User: The target is a glutaredoxin from an unclassified Methanothrix, possibly a single domain of it: MQACHGSPGMADLIRIYTRPQCIDSEKIKAALQEQNWTFTELSWDDHFADISTDLRLAGKITEPSDLVSPVIRAGGVWITSCEARRLWLK

The starting binder is a nanobody: EVQLVESGGGQVETGGSLRLSCQASGSISSIHMVAWFRQRPGKEREFVATILTSTGRTTYGSSVKGRFTISRDNAKSTVYLQMNSLKPEDTAVYYCYALGQTYTSWGQGTQVTVSS

In silico complex, binder last:
Amino acid sequence: MQACHGSPGMADLIRIYTRPQCIDSEKIKAALQEQNWTFTELSWDDHFADISTDLRLAGKITEPSDLVSPVIRAGGVWITSCEARRLWLK
Amino acid sequence: EVQLVESGGGQVETGGSLRLSCQASGSISSIHMVAWFRQRPGKEREFVATILTSTGRTTYGSSVKGRFTISRDNAKSTVYLQMNSLKPEDTAVYYCYALGQTYTSWGQGTQVTVSS
């Protein structure tokens, strides 16, 4: 039985990249959970180079120092911390 | 499982207005977010506006903020993009996008052409 084509996890559709001791990361995670969004949490620090590159190519930042945690990848769309706060926080 | 159909595109003069519609069908109760994207000639698809279906909260791309308004009509399962003060730079194919918990869906696009 070939298992190499397995089913990827459905939680991969929505990913939040967070930092420890980041207030906005915790607030946005809590809001997603309260509003019944299913998501995977990943380390912002472990993925910084990829996030920085992708967000720069998407025109959302100019240089890596512009990045602010958290960021969300939703189905192929990057959502910055500012956008996520507007979308999900009270 | 959700199908999206855009309409309302066309040709308009600089400074004019258009309203795009995105009608959803299928498993529409599972949609969490609807967005508009556009693809300008020779460029990659870019974000225009987003609305959360549960709260009605919105965000906008910086190039359209103040000129475009995203809204919804739950009774018609339709999301609108009101585009005012149009510029030639707004010429693009506009796509509706739906995000559910386990799926995404794109419409086929509608052409908007803004003449000088």
């Amino acid at each position: 039985m070939q298992a190499c084509h397995g089913s990827p996890g459905m939680a991969d559709l929505i990913r939040i990249y967070t930092r420890p001791q980041c207030i906005d990361s915790e607030k946005i995670k809590a809001a997603l959970q309260e509003q019944n969004w299913t998501f995977t949490e990943l380390s912002w620090d472990d993925h910084f180079a990829d996030i920085s590159t992708d967000l720069r190519l998407a025109g959302k930042i100019t240089e890596p120092s512009d990045l602010v945690s958290p960021v969300i990848r939703a189905g192929g769309v990057w959502i910055t911390s500012c956008e996520a706060r507007r979308l999900w926080l009270k | 499982e959700v199908q999206l159909v855009e309409s309302g595109g066309g040709q308009v003069e600089t400074g004019g207005s258009l309203r795009l519609s995105c009608q959803a069908s299928g498993s529409i109760s599972s949609i969490h977010m609807v967005a508009w994207f556009r693809q300008r000639p020779g460029k990659e698809r870019e974000f225009v506006a987003t609305i959360l279906t549960s709260t009605g909260r919105t965000t906008y791309g910086s190039s359209v903020k103040g000129r475009f308004t995203i809204s919804r009509d739950n009774a018609k399962s339709t999301v609108y993009l009101q585009m005012n003060s149009l510029k030639p730079e707004d010429t693009a194919v506009y796509y509706c996008y739906a995000l559910g918990q386990t799926y995404t869906s794109w419409g086929q696009g509608t052409q908007v052409t803004v003449s000088s």

Where do they meet?

Advisor: The binder's CDR loops and some framework cover target Trp37, a stretch from Ala74 to Val77, and a helical patch including Glu83, Arg86, Leu87 and Trp88. Numbering runs sequentially along each chain, without an antibody scheme. All structures and outcomes here are model predictions, and none is measured. Each mutant is compared with the working design, the best binder so far.

User: Does Thr102Pro give the target a stronger partner?

Advisor: No, a much weaker one is predicted. Thr102, in CDR3, only grazes target Met10 and Leu13, yet the mutant has no reliable placement. Proline may restrict the loop's backbone unfavorably.

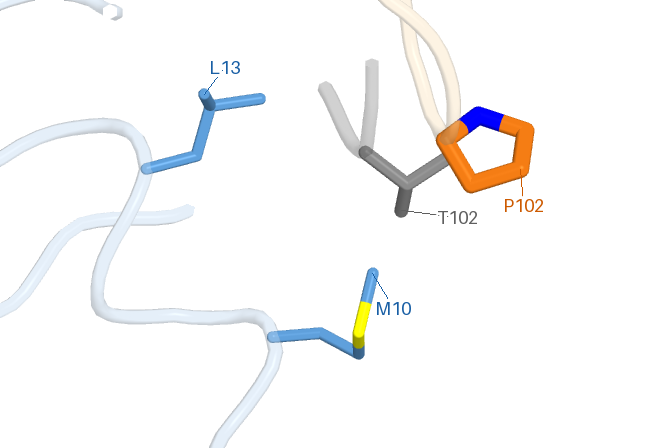
Thr102Pro overlaid on the earlier pose near target Met10 and Leu13, with the old side chain gray, the new one orange and target residues blue. Here and below, any dashes link polar atoms that lie close in one sampled model; the discussion ignores those that don't recur across predictions.

User: Is Leu52Phe worth synthesizing for tighter binding?

Advisor: No, it is expected to bind far worse. Leu52, in CDR2, nestles against target Trp37, Leu87 and Trp88, while the mutant finds no dependable fit. Phenylalanine is also hydrophobic, so its size or shape is the likelier problem.

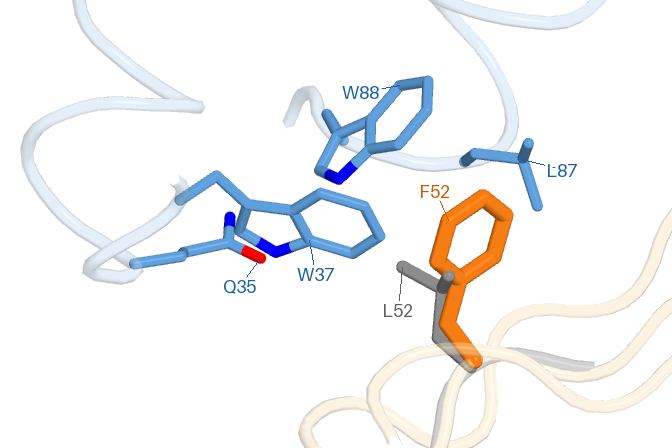
Leu52Phe overlaid on the earlier pose, with target Trp37, Leu87 and Trp88.

User: Stronger or weaker with Thr102Asp?

Advisor: Neither; predicted binding is about equal. Aspartate still brushes target Met10 and Leu13, and now Pro8 and Gly9 too. This position seems peripheral enough to tolerate a charge.

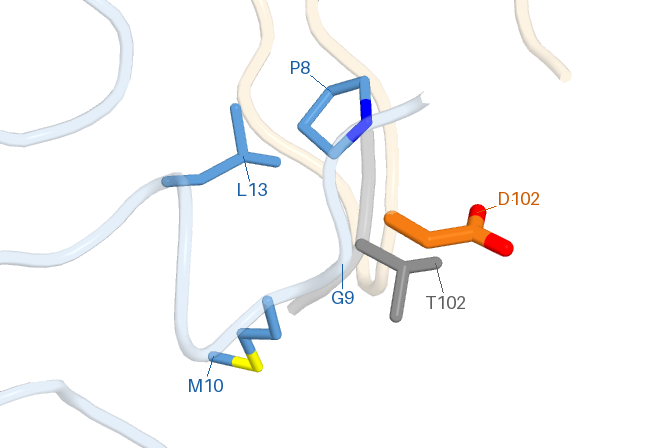
Thr102Asp beside target Pro8, Gly9, Met10 and Leu13.

User: Should Thr59Lys bind worse than the working design?

Advisor: Yes, far worse in the prediction. Thr59, in CDR2, rests on target Glu83, Arg86 and Leu87, and with lysine the pose becomes uncertain. Although lysine could pair with Glu83, its long, charged side chain may sit poorly beside the other two.

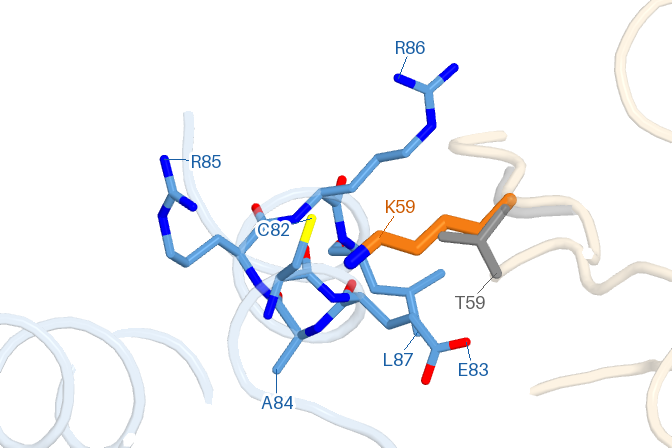
Thr59Lys overlaid on the earlier pose, with target Glu83, Arg86 and Leu87.

User: Does Met33Phe make a stronger partner?

Advisor: No, the modelled partner is much weaker. Met33, in CDR1, has only a glancing contact with target Trp37, which hardly explains why the mutant cannot be placed reliably. A rigid ring may not fit where flexible methionine does.

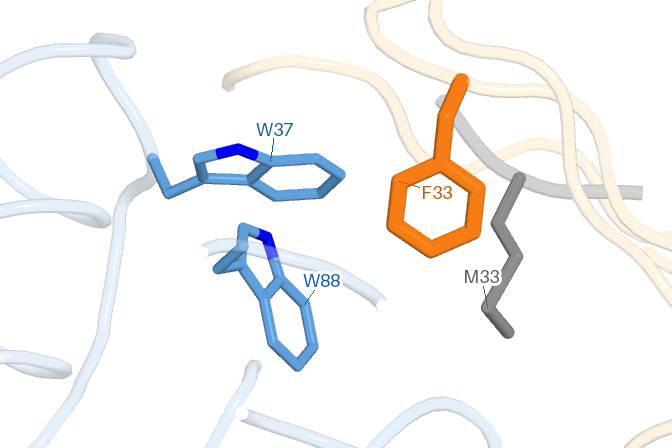
Met33Phe near target Trp37 and Trp88.

User: Would Leu52Pro be worth making?

Advisor: No, binding is predicted to fall sharply, with no settled pose. Proline probably cannot reproduce leucine's contacts with target Trp37, Leu87 and Trp88, and it may also distort CDR2.

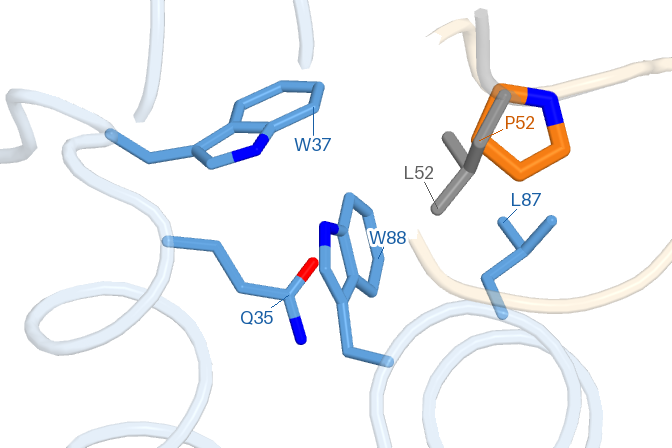
Leu52Pro overlaid on the earlier pose, with target Trp37, Leu87 and Trp88.

User: Is Tyr103Phe stronger or weaker?

Advisor: Neither, by prediction. Both rings at this CDR3 position skim target Leu13, so the hydroxyl seems dispensable. Binder Thr104 loses its contact with target Gly75 at no evident cost.

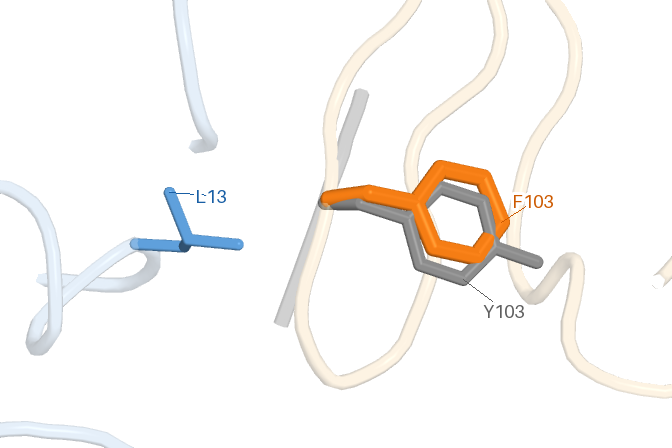
Tyr103Phe beside target Leu13.

User: Should Thr58Glu bind worse?

Advisor: Yes, it is expected to bind worse. Thr58, in CDR2, lies at the fringe of target Arg86 and Leu87. Glutamate might seem a match for that arginine, but the mutant has no trustworthy pose, and the slight original contacts do not say why.

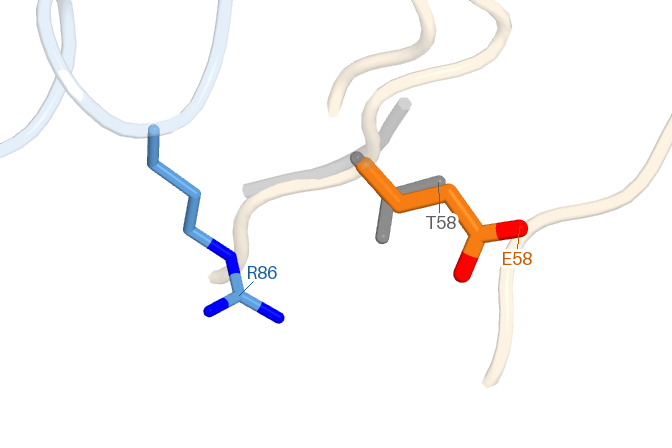
Thr58Glu overlaid on the earlier pose near target Arg86.

User: Do Leu52Asp, Thr58Ala, Thr59Ser and Thr102Val together give a stronger partner?

Advisor: No, a far weaker one is predicted, with no clear placement. Aspartate brings charge to leucine's hydrophobic spot by target Trp37, Leu87 and Trp88, while serine offers Glu83, Arg86 and Leu87 less surface. Binder positions 58 and 102 start with only light contacts. Asp52 is a plausible culprit, but the effects cannot be separated.

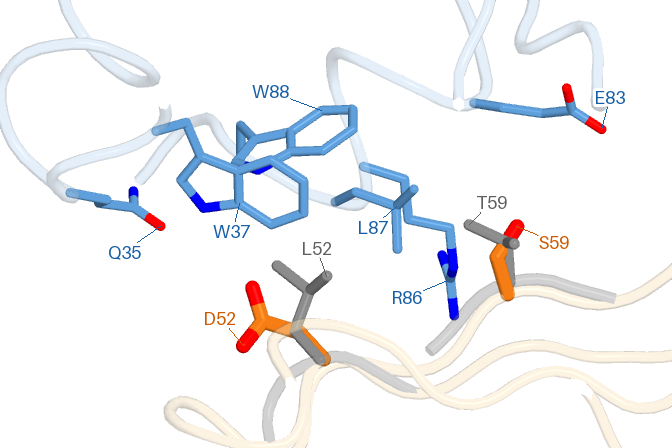
Thr59Ser and Leu52Asp overlaid on the earlier pose, with target Trp37, Glu83, Arg86, Leu87 and Trp88.

User: Is Thr104Val worth synthesizing?

Advisor: Yes, likely so: it is predicted to bind better and becomes the working design. Valine keeps this CDR3 position against target Gly75, replacing a hydroxyl with a methyl. Binder Met33 now presses on target Trp37 and Trp88, so the benefit may partly come from a subtle reseating.

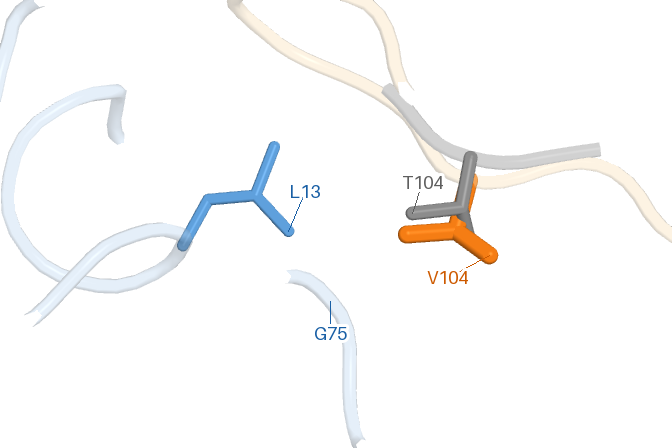
Thr104Val with target Leu13 and Gly75.

User: Stronger or weaker with Gln101Asn?

Advisor: Much stronger in the prediction, so it joins Val104 in the working design. In CDR3, Gln101 leans on target Met10. Asn101 instead lies against target Trp37 and Thr38, hydrogen-bonding to the backbone of Asn36 and Thr38 and to the Thr38 side chain. The shorter amide apparently suits this loop's polar groups. Binder Ser54 also gains a hydrogen bond to target Gln35, and binder Met33 trades target Trp88 for Ile79.

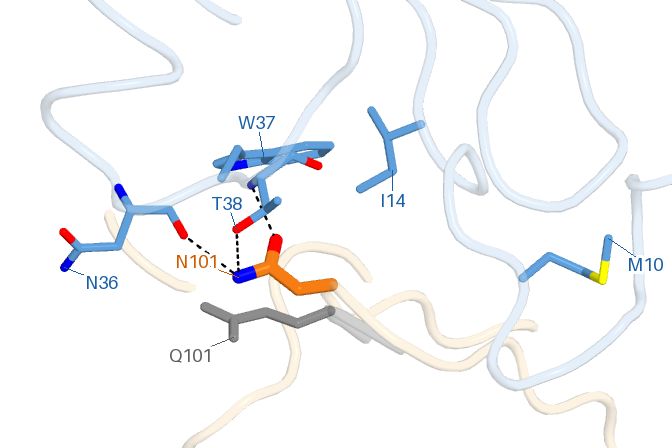
Gln101Asn with target Met10, Asn36, Trp37 and Thr38.

User: Should the mutant with Leu52Lys, Arg57Ser, Asn101Pro and Thr102Val bind worse?

Advisor: Yes, far worse by prediction, and its pose is unresolved. Lysine puts charge beside target Leu87 and Trp88. Serine is probably too short for Arg57's hydrogen bonds to the backbone of target Arg86 and Leu89, and proline lacks Asn101's amide. Binder Thr102 merely grazes target Leu13. Any of several losses could be responsible.

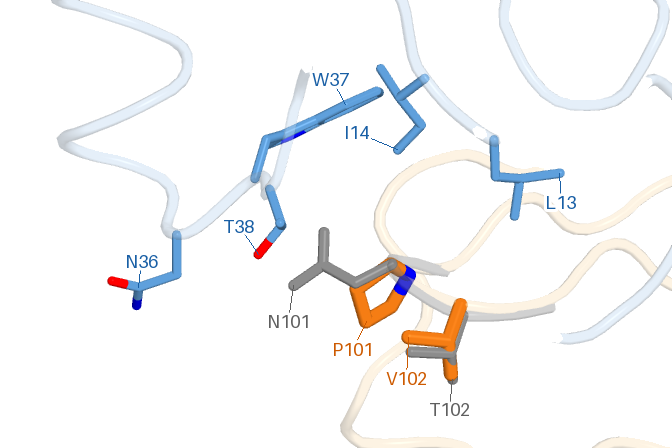
Asn101Pro and Thr102Val overlaid on the earlier pose, with target Leu13, Asn36, Trp37 and Thr38.

User: Does Gly100Ala give a stronger partner?

Advisor: No, a weaker one is expected. Gly100, in CDR3, lightly touches target Leu13 and Ile14, whereas alanine reaches only Leu13. So small a contact change explains little, though the loop may prefer glycine's flexibility in this design.

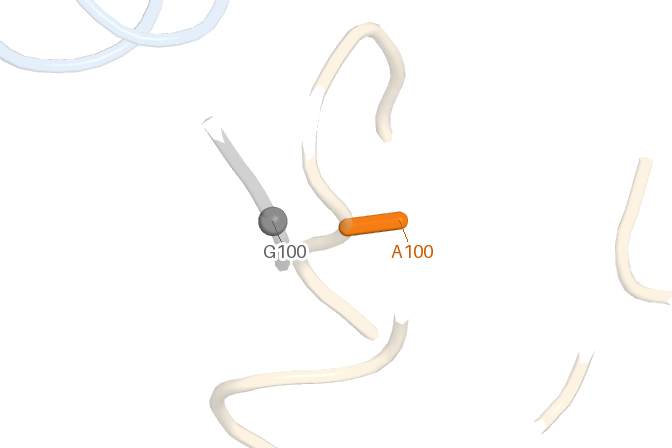
Gly100Ala, with no target residue close enough to be drawn.

User: Is Arg57Gln worth making?

Advisor: No, predicted binding is far worse, with no convincing pose. Arg57, in CDR2, lies along target Leu87 while hydrogen-bonding to the backbone of Arg86 and Leu89. Glutamine can donate hydrogen bonds too, but probably lacks the reach and charge that suit these carbonyls near the helix end.

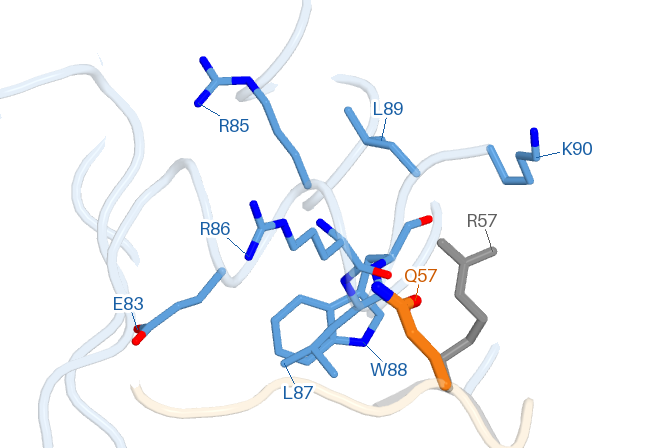
Arg57Gln overlaid on the earlier pose, with target Arg86, Leu87 and Leu89.

User: Stronger or weaker with Ser54Ala, Thr59Ile, Tyr97Leu and Gly100Ala together?

Advisor: Stronger, as predicted, and all four enter the working design. Ile59 keeps threonine's contacts with target Glu83 and Leu87 using a more hydrophobic side chain. Ala54 gives up the hydrogen bond to target Gln35. Leu97 only brushes target Gly75, losing tyrosine's contact with Val77 and its backbone hydrogen bonds to Ala74 and Gly75. Ala100 stays lightly against target Leu13 and Ile14.

Elsewhere, binder Met33 moves from target Ile79 to Ala74 and Val77, and framework Phe47 also meets Val77. Binder Thr50 leaves target Leu87, and binder Leu99 leaves Trp37. The repacking may outweigh the lost bonds, but no single substitution can be credited, and Gly100Ala alone is unfavorable.

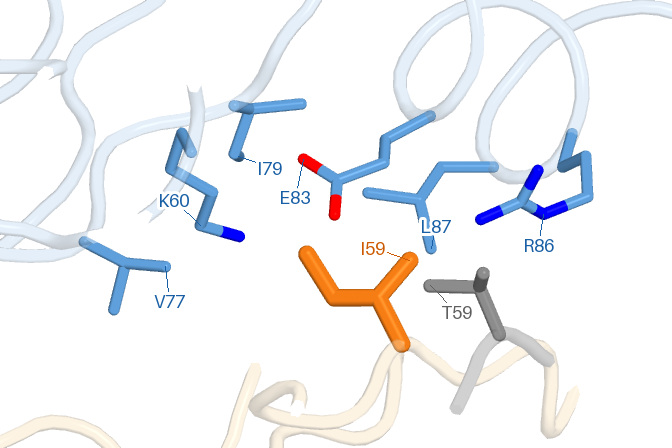
Thr59Ile with target Glu83, Arg86 and Leu87.

User: Should His32Leu, Met33Trp, Arg57Met and Thr58Trp together bind worse?

Advisor: Yes, far worse, the model suggests, and it cannot place the mutant reliably. In CDR1, leucine cannot replace His32's hydrogen bonds to target Trp37 and the Asn36 backbone. Tryptophan may crowd Met33's space among target Trp37, Ala74 and Val77. Methionine lacks Arg57's hydrogen-bonding tip, and Trp58 adds bulk at the edge of target Leu87. Their individual shares are unknown.

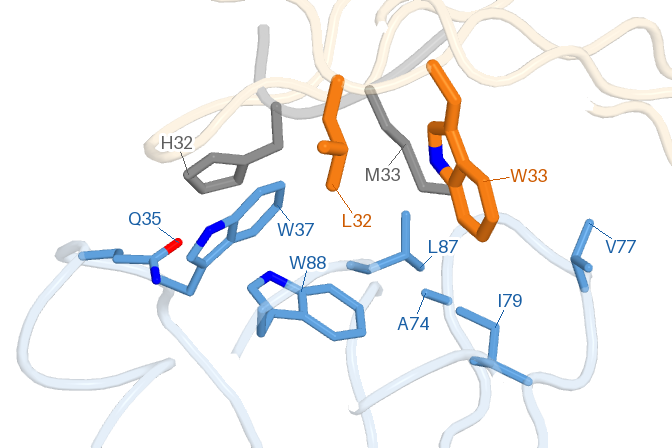
Met33Trp and His32Leu with target Trp37, Ala74 and Val77.

User: Does Leu99Ile give a stronger partner?

Advisor: No, an equivalent one is predicted, so Leu99 stays. In CDR3, leucine contacts target Ile14, Ala74 and Gly75, while isoleucine keeps only Ala74. Binder Met33 also loses target Ala74 and Val77. The contacts do not explain why this costs so little.

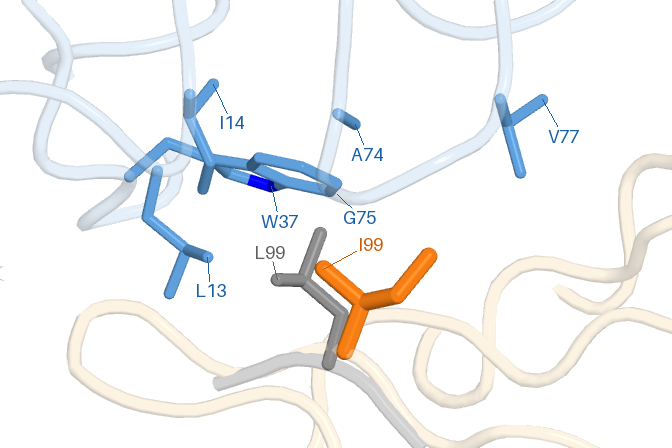
Leu99Ile with target Ile14, Ala74 and Gly75.

User: Which design is best overall?

Advisor: The one with Ser54Ala, Thr59Ile, Tyr97Leu, Gly100Ala, Gln101Asn and Thr104Val, predicted to bind far better than the start, with a confidently modelled interface: EVQLVESGGGQVETGGSLRLSCQASGSISSIHMVAWFRQRPGKEREFVATILTATGRTIYGSSVKGRFTISRDNAKSTVYLQMNSLKPEDTAVYYCLALANTYVSWGQGTQVTVSS

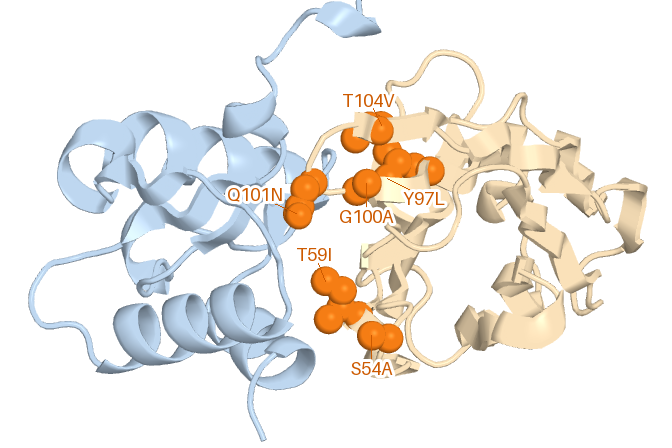
The final complex, with the target pale blue, the binder pale orange and side chains that differ from the start as orange spheres.

User: What does this target want from a binder?

Advisor: The predictions favor hydrophobic packing bordered by hydrogen bonds to the target's backbone. On the binder, Asn101 supplies a short amide for target Asn36 and Thr38, the largest gain from a single substitution. His32 bonds to target Asn36 and Trp37, and long, positive Arg57 reaches the backbone of target Arg86 and Leu89.

For packing, they favor binder Leu52 against target Trp37, Leu87 and Trp88, and flexible Met33 beside Trp37, Ala74 and Val77, with framework Phe37 and Phe47 also covering Val77. Valine suits binder position 104, leucine or isoleucine suits 99, and isoleucine works at 59, at least with its accompanying substitutions.

The changes they disfavor in the binder are large rings at 33 or 52, proline at 52 or 102, lysine at 59, glutamate at 58, a shorter side chain at 57, and alanine at 100 on its own.